User: I'd like to understand what makes a small binder better against one target, a Streptomyces protein of the nuclear transport factor 2 family. Here are the two chains I'm starting from.
Target: MTGTPWTDTHTDDPHRGRPAAPARPVGTDTPTGTRPDAAPPAVGGQRAEPSQNVATLSTFLGLLASRETMRQALSLVADDFVAVEPASLPYGGSYHGPAGLLDMLRAVNSVVRLDIEDIRLSDAGDLVMARVEVVLVARDTGETLRTRIVELYTVAEGSIRKLDIFYHDTAAVHQLLGT
Starting binder: SLRDLLKEMKDAVDALKNESHKKTRQNNYQIMKKEVNKFLAEVGSLGEDEAAEKRRSLGQSLRISIILVKQMVAAE

In silico complex, binder last:
């Protein structure tokens, strides 16, 4: 889905750096109302209201960013959850369930700390797009990369079911990590 | 400071008008407040590196929470 411009309004360019994803969305550690009068062709209860999915994801993202609240964040993750990181990265691949999400976060955090600068959520029904601005800090060198990540979350019935992660520039991440 | 971030989070939550969103965000605030208070009570017994990392981690969770609540307020 093409979105609005990202929120990096205080820098001098909409740059190629990335927001720190796992500390925050990918976090490292340490991460309508009820009555529009629409025709009732929708079967009640089959999907959360759009604002409910954003609220669920907001709860999840806020709690995921800290080790101290990680277990509470994981309680929102479905047993059949799948997260996908770009295959070319050293932590690339698919991660399943709440335990898989934790494994993904550990794999990412072993090489990079993510310092989140901004997140903007855009509701698309059962899919919520997070536009993330992040600084990646390589743990072995302290070198940094400011970048952007788009995360597509599937949210249903108060539960996070899928996370699909898209980096603006994976080549820059390989340069940062020496891979 | 973490206490300043907690105050900023509380103020942002109090600005919400949607009662369902406000109730959920108030619950999140209480979770963060509990964890910050727990950290502050134990920080003197932590090693310097561990204390710094927990402070950074809680601070980031608070900052993310503040960003997201303010986005909700702006959308009202």
């Amino acid at each position: 889905m093409t979105g609005t411009p990202w929120t990096d309004t205080h820098t001098d360019d909409p740059h190629r750096g990335r927001p720190a994803a796992p500390a925050r969305p990918v976090g490292t550690d340490t991460p309508t109302g009820t009555r529009p009068d629409a025709a009732p062709p929708a079967v009640g209860g089959q999907r959360a209201e759009p604002s409910q999915n954003v609220a669920t994801l907001s709860t999840f993202l806020g709690l995921l960013a800290s080790r101290e609240t990680m277990r509470q964040a994981l309680s929102l993750v479905a047993d059949d959850f799948v997260a996908v990181e770009p295959a070319s990265l050293p932590y690339g691949g698919s991660y399943h369930g709440p335990a898989g999400l934790l494994d993904m976060l550990r794999a990412v955090n072993s090489v990079v700390r993510l310092d989140i600068e901004d997140i903007r959520l855009s509701d698309a029904g059962d899919l919520v797009m997070a536009r993330v601005e992040v600084v990646l800090v390589a743990r072995d060198t302290g070198e940094t990369l400011r970048t952007r990540i788009v995360e597509l979350y599937t949210v249903a019935e108060g539960s996070i079911r899928k996370l699909d992660i898209f980096y603006h520039d994976t080549a820059a991440v390989h340069q940062l990590l020496g891979t | 400071s973490l206490r300043d971030l907690l105050k900023e989070m509380k103020d942002a939550v109090d600005a919400l008008k949607n009662e369902s969103h406000k109730k959920t965000r108030q619950n999140n605030y209480q979770i963060m407040k509990k964890e910050v208070n727990k950290f502050l009570a134990e920080v003197g017994s932590l090693g310097e590196d561990e204390a710094a990392e927990k402070r950074r981690s809680l601070g980031q969770s608070l900052r993310i929470s503040i960003i997201l609540v303010k986005q909700m307020v702006a959308a009202e």
How does that binder sit?

Reply: Helices 2 and 3 of the binder do the work. On helix 3, the binder's I64 and L68 pack on a nonpolar patch including the target's L61 and I119, while Q60 and Q71 hydrogen-bond to the backbone of target strands. S61 reaches the backbone of the target's G62, and S57 bonds to its S66. On helix 2, R25 and N28 hydrogen-bond to the target's T59, and E35 lies against its E68. Everything here, poses and outcomes alike, is a model's prediction; no experiment has tested it.

User: For the first round, take E35→R, Q60→W and S61→H together. What happens?

Reply: The set is predicted to be severely damaging, so the starting design remains the current lead. Before the edits, E35 packs against the target's E68, Q60 bonds to the backbone of L114 and I116, and S61 bonds to the backbone of G62 while touching A65. Afterwards the model finds no placement it trusts, so there are no new contacts to read. One possible reason is size, since two bulky rings replace smaller side chains, but the round can't separate the three edits.

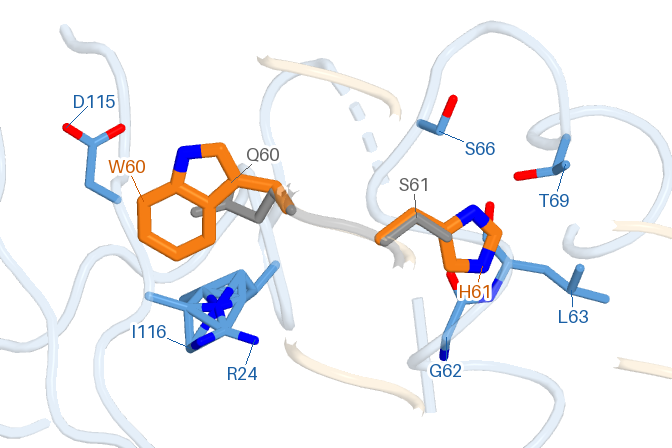
Q60→W and S61→H laid onto the earlier pose, with old side chains gray, new ones orange and target residues such as G62, S66 and I116 blue. Each close-up shows one of several predicted models, with close polar atoms joined by dashes; the text goes by what most predictions agree on, which may be fewer bonds.

User: Next, R25→Y with I64→D. That puts an acid where isoleucine was.

Reply: Together they are predicted to be advantageous, and both are carried forward. R25 gives up its bonds to the target's T59 and the backbone of A55; Y25 instead packs on A55, S58 and T59 and hydrogen-bonds to S58. I64 loses its packing on L61, I116 and I119, but D64 forms a salt bridge with the target's R18. Opposite charges probably help pay for that lost packing. The binder also shifts, bringing S20 to the target's Q52 and H21 to E49 and P50, so the gain can't be assigned to either edit.

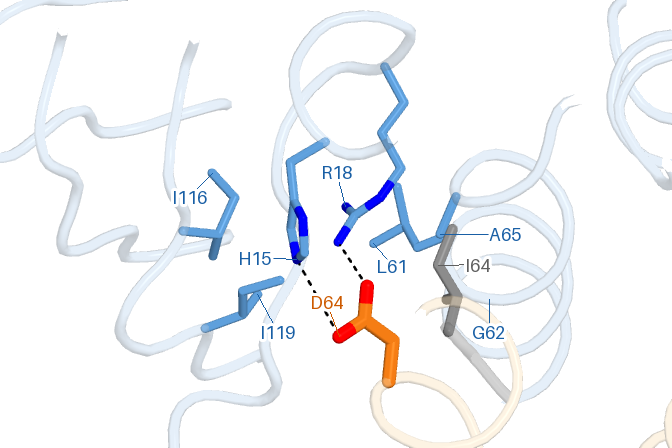
I64→D, shown with target residues R18, L61, I116 and I119.

User: From that current lead, what about L58→S and M72→E?

Reply: This pair is predicted to be heavily damaging, and neither edit is kept. In the current lead, L58 packs on the target's E68, and M72 on P50, V54 and A55. With the edits, the model can't place the binder reliably. A charged glutamate is probably a poor match for the nonpolar patch under M72, though losing L58 may matter too.

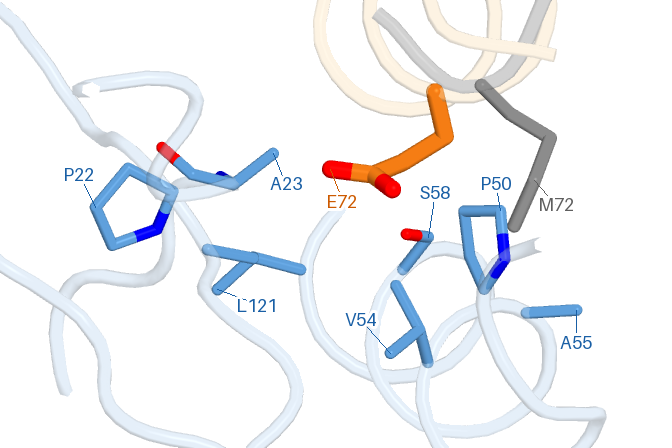
M72→E laid onto the earlier pose, near the target's P50, V54 and A55.

User: A milder round, then: Q26→E and S57→T.

Reply: Those edits are predicted to be tolerated, with no real change, so the current lead stands. Position 26 has no steady contact with the target before or after. S57 hydrogen-bonds to the target's S66 and the backbone of R67; T57 loses both bonds and only packs on S66. Small gains elsewhere, including E35 on the target's E68 and L68 on its L61, may offset that.

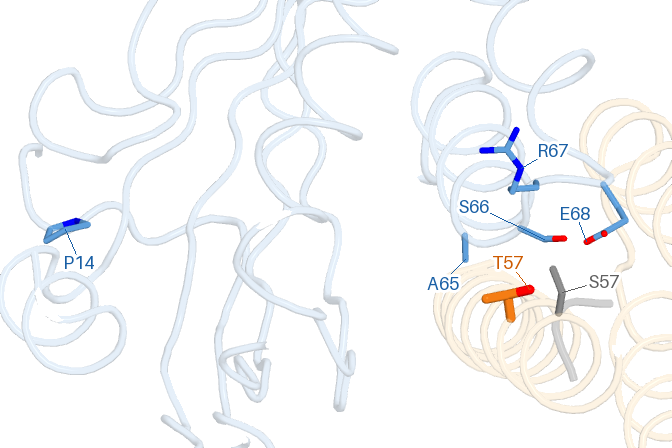
S57→T, beside the target's S66, R67 and E68.

User: Now three at once: E53→I, S57→D and D64→F.

Reply: The trio is predicted to be strongly damaging, and the current lead is unchanged. The contacts don't explain why. D57 forms a salt bridge with the target's R67, and F64 packs on L61, A65 and I119, although the salt bridge from D64 to R18 goes. I53 barely meets the target, much like E53 before it. The whole pose moves, so the cost may lie in how the binder sits, and no single edit can be blamed.

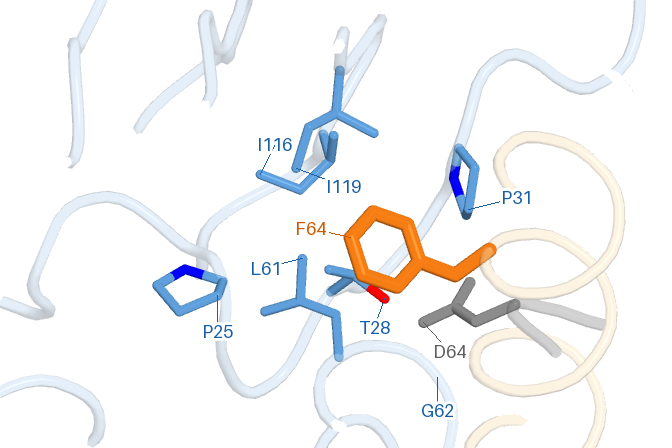
D64→F, with the target's L61, G62, I116 and I119.

User: Suppose Y25→L and Q60→M go in together.

Reply: They are predicted to be very damaging, and the current lead holds. Y25 had packed on the target's A55, S58 and T59 and hydrogen-bonded to S58, whereas Q60 only grazed A65. No dependable pose emerges with the edits. Leucine can't replace tyrosine's hydrogen bond, which may contribute, but this round doesn't show which edit does the harm.

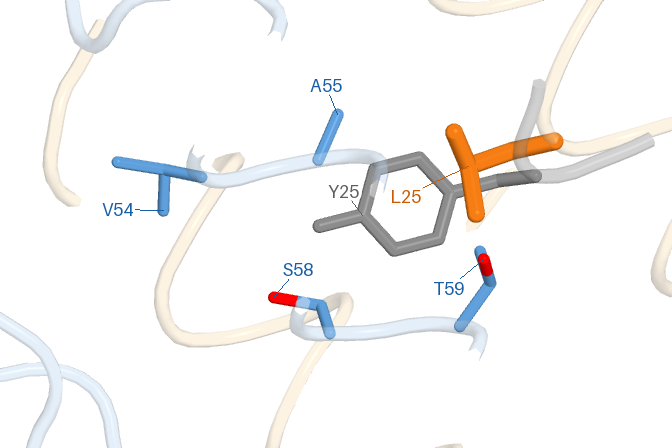
Y25→L laid onto the earlier pose, near the target's A55, S58 and T59.

User: How does N28→E with E53→L fare?

Reply: Badly: the pair is predicted to be strongly damaging and is dropped. N28 packs on the target's T59 and L63, while E53 makes only slight contact with T9, T11 and R67. The edited binder has no pose the model is sure of. Glutamate may put an unwelcome charge beside nonpolar L63, but E53→L came along and can't be cleared.

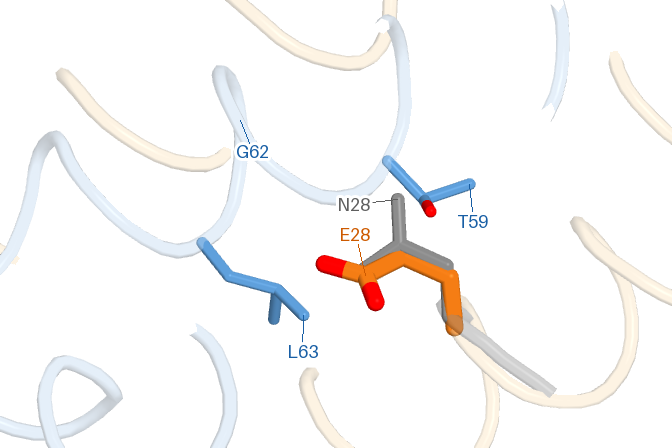
N28→E laid onto the earlier pose, with the target's T59, G62 and L63.

User: Let me try S57→D again, now with E53→A.

Reply: This version is predicted to be tolerated, about level with the current lead, which stays in place. D57 swaps the hydrogen bonds of S57 for a salt bridge to the target's R67 and packing on S66. A53 keeps only a faint touch on R67. The attraction between opposite charges likely makes up for the lost bonds. It also suggests that S57→D alone wasn't what sank the earlier trio.

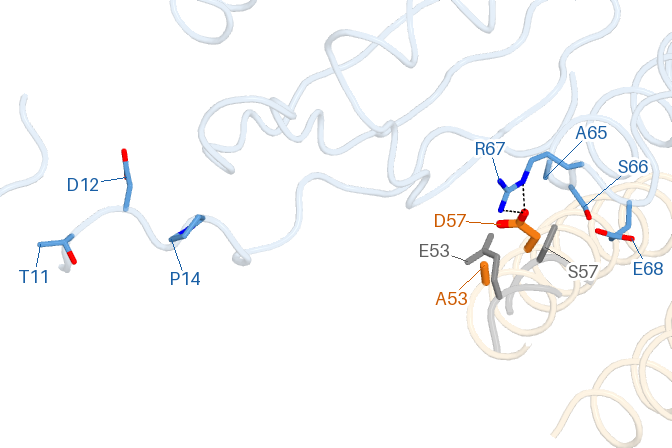
S57→D and E53→A, near the target's T11, S66 and R67.

User: And Y25→M alongside S57→T?

Reply: That combination is predicted to be severely damaging, so nothing carries over. M25 loses every contact Y25 had with the target's A55, S58 and T59, and merely brushes its L76. T57 is left with faint touches on S66 and E68. The pose shifts, and N18 and H21 come away from the target's E49. Since S57→T was tolerated beside Q26→E, suspicion falls on losing the tyrosine's ring and hydroxyl, but the round doesn't prove it.

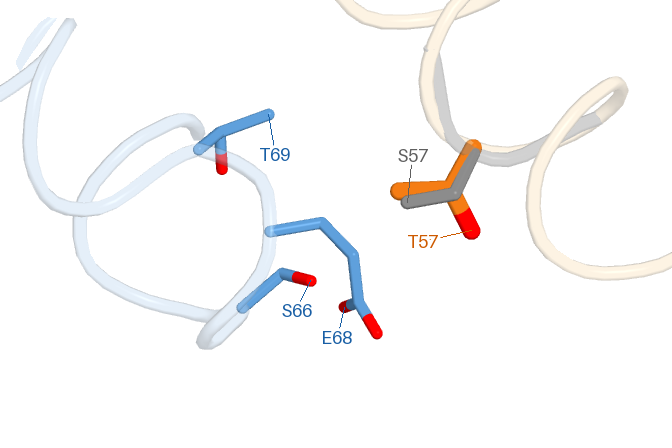
S57→T, with the old binder laid onto the new pose, near the target's S66, E68 and T69.

User: What if S57→D is paired with A75→L?

Reply: The pair is predicted to be damaging, plainly though not drastically, and the current lead remains. D57 again packs on the target's S66 and pairs with R67. A75 had packed on P50, but L75 finds no steady contact. The binder shifts, and N18 and H21 lose the target's E49. Leucine's extra size may not fit there; S57→D was tolerated in other company, which makes A75→L the likelier problem.

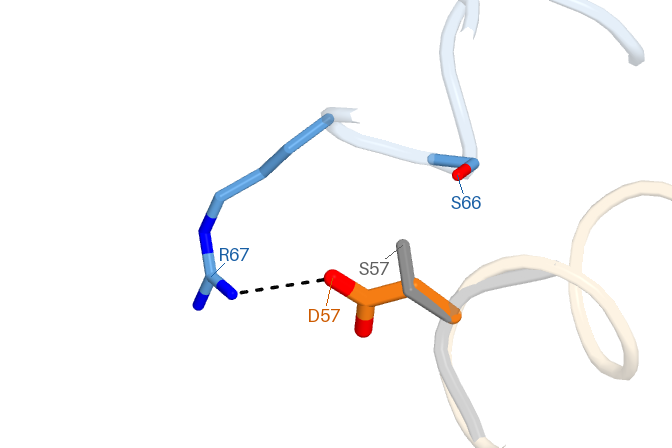
S57→D, with the old binder laid onto the new pose, beside the target's S66 and R67.

User: Try I31→L and S57→H.

Reply: They are predicted to be heavily damaging, and the current lead is kept. L31 packs on the target's L63 and Q72 just as I31 did. H57, however, loses the hydrogen bonds to S66 and the backbone of R67, leaving only light touches there and on A65 and E68. The pose shifts as well, pulling N18 and H21 off E49. Histidine's bulk may be awkward where serine sat, although the edits weren't tested apart.

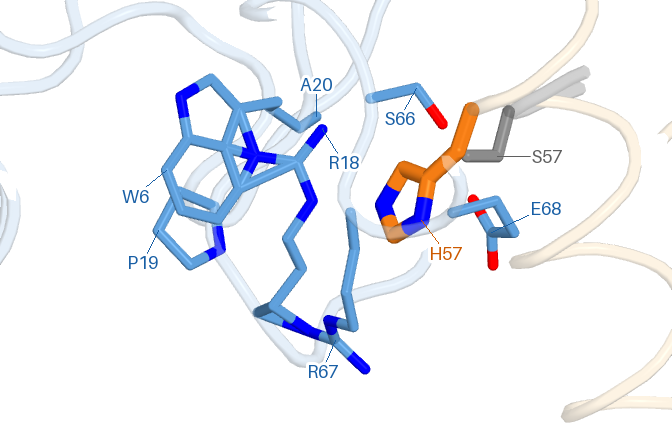
S57→H, with the target's W6, S66, R67 and E68.

User: Another trio: H21→N, D64→I and S65→F. The middle one brings back the starting isoleucine.

Reply: The trio is predicted to be advantageous, and all three edits join Y25 in the new current lead. N21 loses H21's contacts with the target's E49, Q52 and P50, and D64's salt bridge to R18 disappears. In return, I64 packs on L61, A65, I116 and I119, while F65, where serine barely touched G62, now packs on T59, G62 and L63. N28 also regains its bond to T59. The likely theme is nonpolar side chains meeting a nonpolar patch, but the credit belongs to the set.

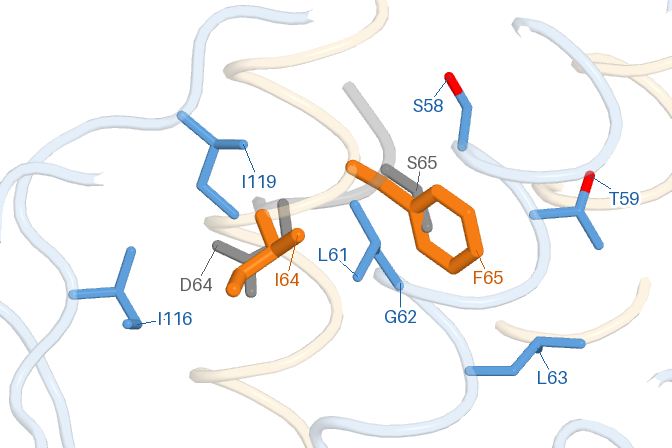
D64→I and S65→F, with the target's L61, L63, I116 and I119.

User: On that lead, what do N21→H, S57→T and Q60→M do?

Reply: They are predicted to be tolerated, no better and no worse, so the current lead isn't replaced. Position 21 stays without steady contact. T57 keeps its packing on the target's S66 but loses the bonds S57 made to E68 and the backbone of R67. M60 gives up Q60's bonds to the backbone of T7 and A65, and packs on A65, D115 and I116. Methionine's nonpolar contact probably offsets some lost polar ones.

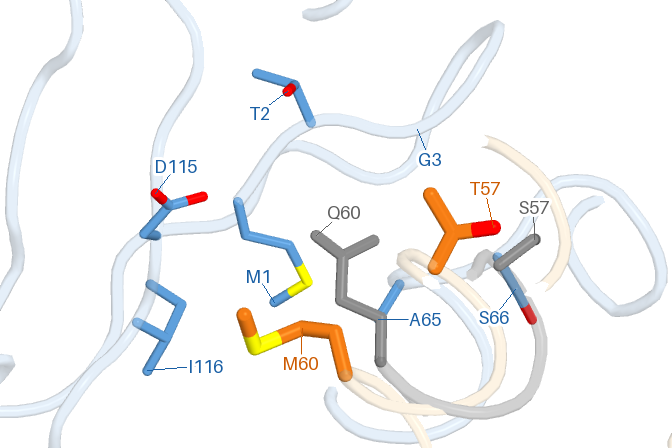
Q60→M and S57→T, near the target's A65, S66, D115 and I116.

User: Same round, but with N21→A instead?

Reply: Again predicted to be tolerated, at much the same level, and the current lead stays. A21 picks up packing on the target's P50. M60 makes the same contacts as before, while T57 now hydrogen-bonds to S66 through its own backbone. K54 gains a salt bridge to the target's E68, a match of opposite charges that may balance the bonds lost at 57 and 60.

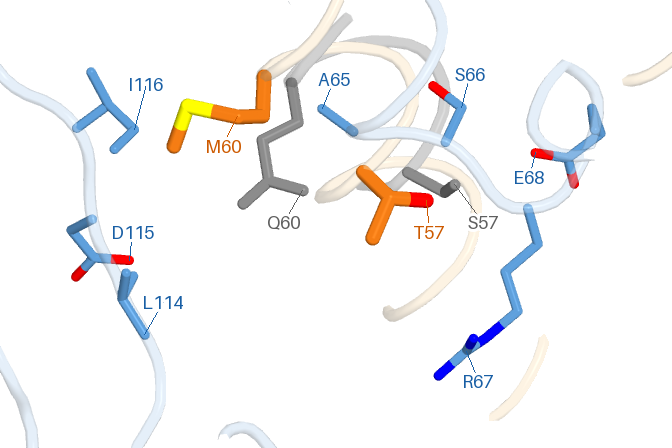
Q60→M and S57→T, with the target's A65, S66, E68 and I116.

User: Then Y25→L with I64→H.

Reply: This pair, too, is predicted to be tolerated, and the current lead is unchanged. That is hard to read from the contacts. L25 loses Y25's packing and hydrogen bond on the target's S58, and H64 keeps A65 and I116 but lets go of L61 and I119. The only listed gain is Q60 packing on A65. Perhaps the nonpolar contacts that remain are enough, but that is a guess.

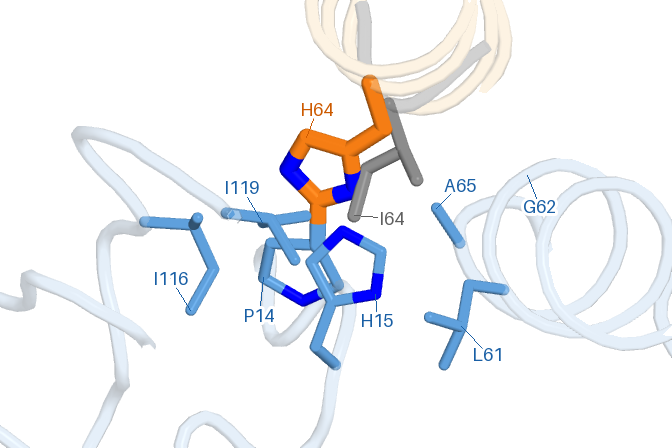
I64→H, with the target's L61, A65, I116 and I119.

User: And Y25→V with S61→F?

Reply: Predicted to be severely damaging, so both edits are discarded. V25 has no steady contact. F61 packs on the target's W6, A65 and S66 but loses S61's bond to the backbone of G62. The pose shifts, costing S57 its bonds to R67 and E68, and L58 its packing on E68. Because Y25→L was just tolerated, the large ring at 61 looks the likelier cause, though that remains an inference.

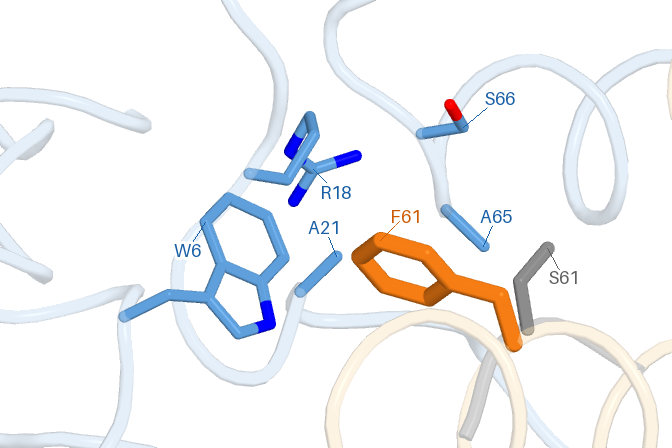
S61→F, with the old binder laid onto the new pose, near the target's W6, A65 and S66.

User: So which design comes out on top?

Reply: The one that introduced F65. Compared with the start it carries H21→N, R25→Y and S65→F, with isoleucine back at 64, and it is predicted to be far better than the starting design, with a confidently modelled interface.
Best design: SLRDLLKEMKDAVDALKNESNKKTYQNNYQIMKKEVNKFLAEVGSLGEDEAAEKRRSLGQSLRIFIILVKQMVAAE

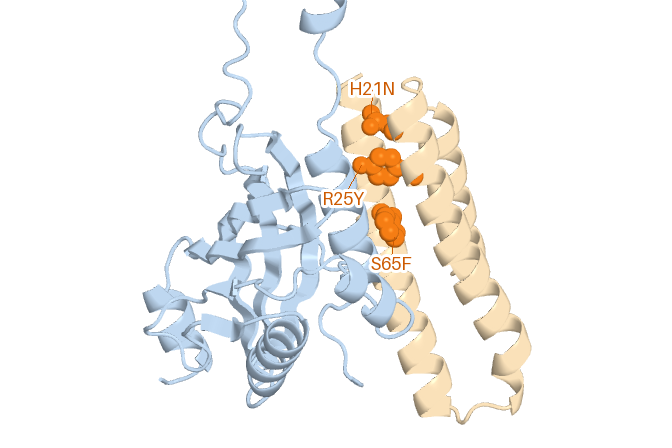
The whole final complex, target pale blue and binder pale orange, with side chains that differ from the start as orange spheres.

User: What does this target want from a binder, then?

Reply: The predictions favor a helix 3 with a nonpolar face. Positions 64, 65 and 68 carry it, with isoleucine, phenylalanine and leucine lying over the target's L61, L63, I116 and I119. Position 64 has some latitude: aspartate appeared in an improved design by pairing with R18, and histidine was tolerated. Position 72 should probably stay nonpolar, and so should 58, though their edits failed together.

Position 61 seems to want a small polar residue that can reach the backbone of G62; both rounds that put a ring there failed, each with other edits present. Q71 bonds to the strand backbone and was never varied. At 57, serine, threonine and aspartate can all serve, while histidine is a risk. At 60, glutamine works and methionine was tolerated in the later lead, but tryptophan came with a failure.

On helix 2, asparagine at 28 suits T59, and a glutamate there is best avoided. Tyrosine at 25 is a sound choice beside S58, but not a strict need, since leucine was harmful in one round and tolerated in another. Position 21 looks free to vary. Above all, be wary of adding bulk at 61 or charge against the nonpolar patches, and remember that most of these edits were judged in company.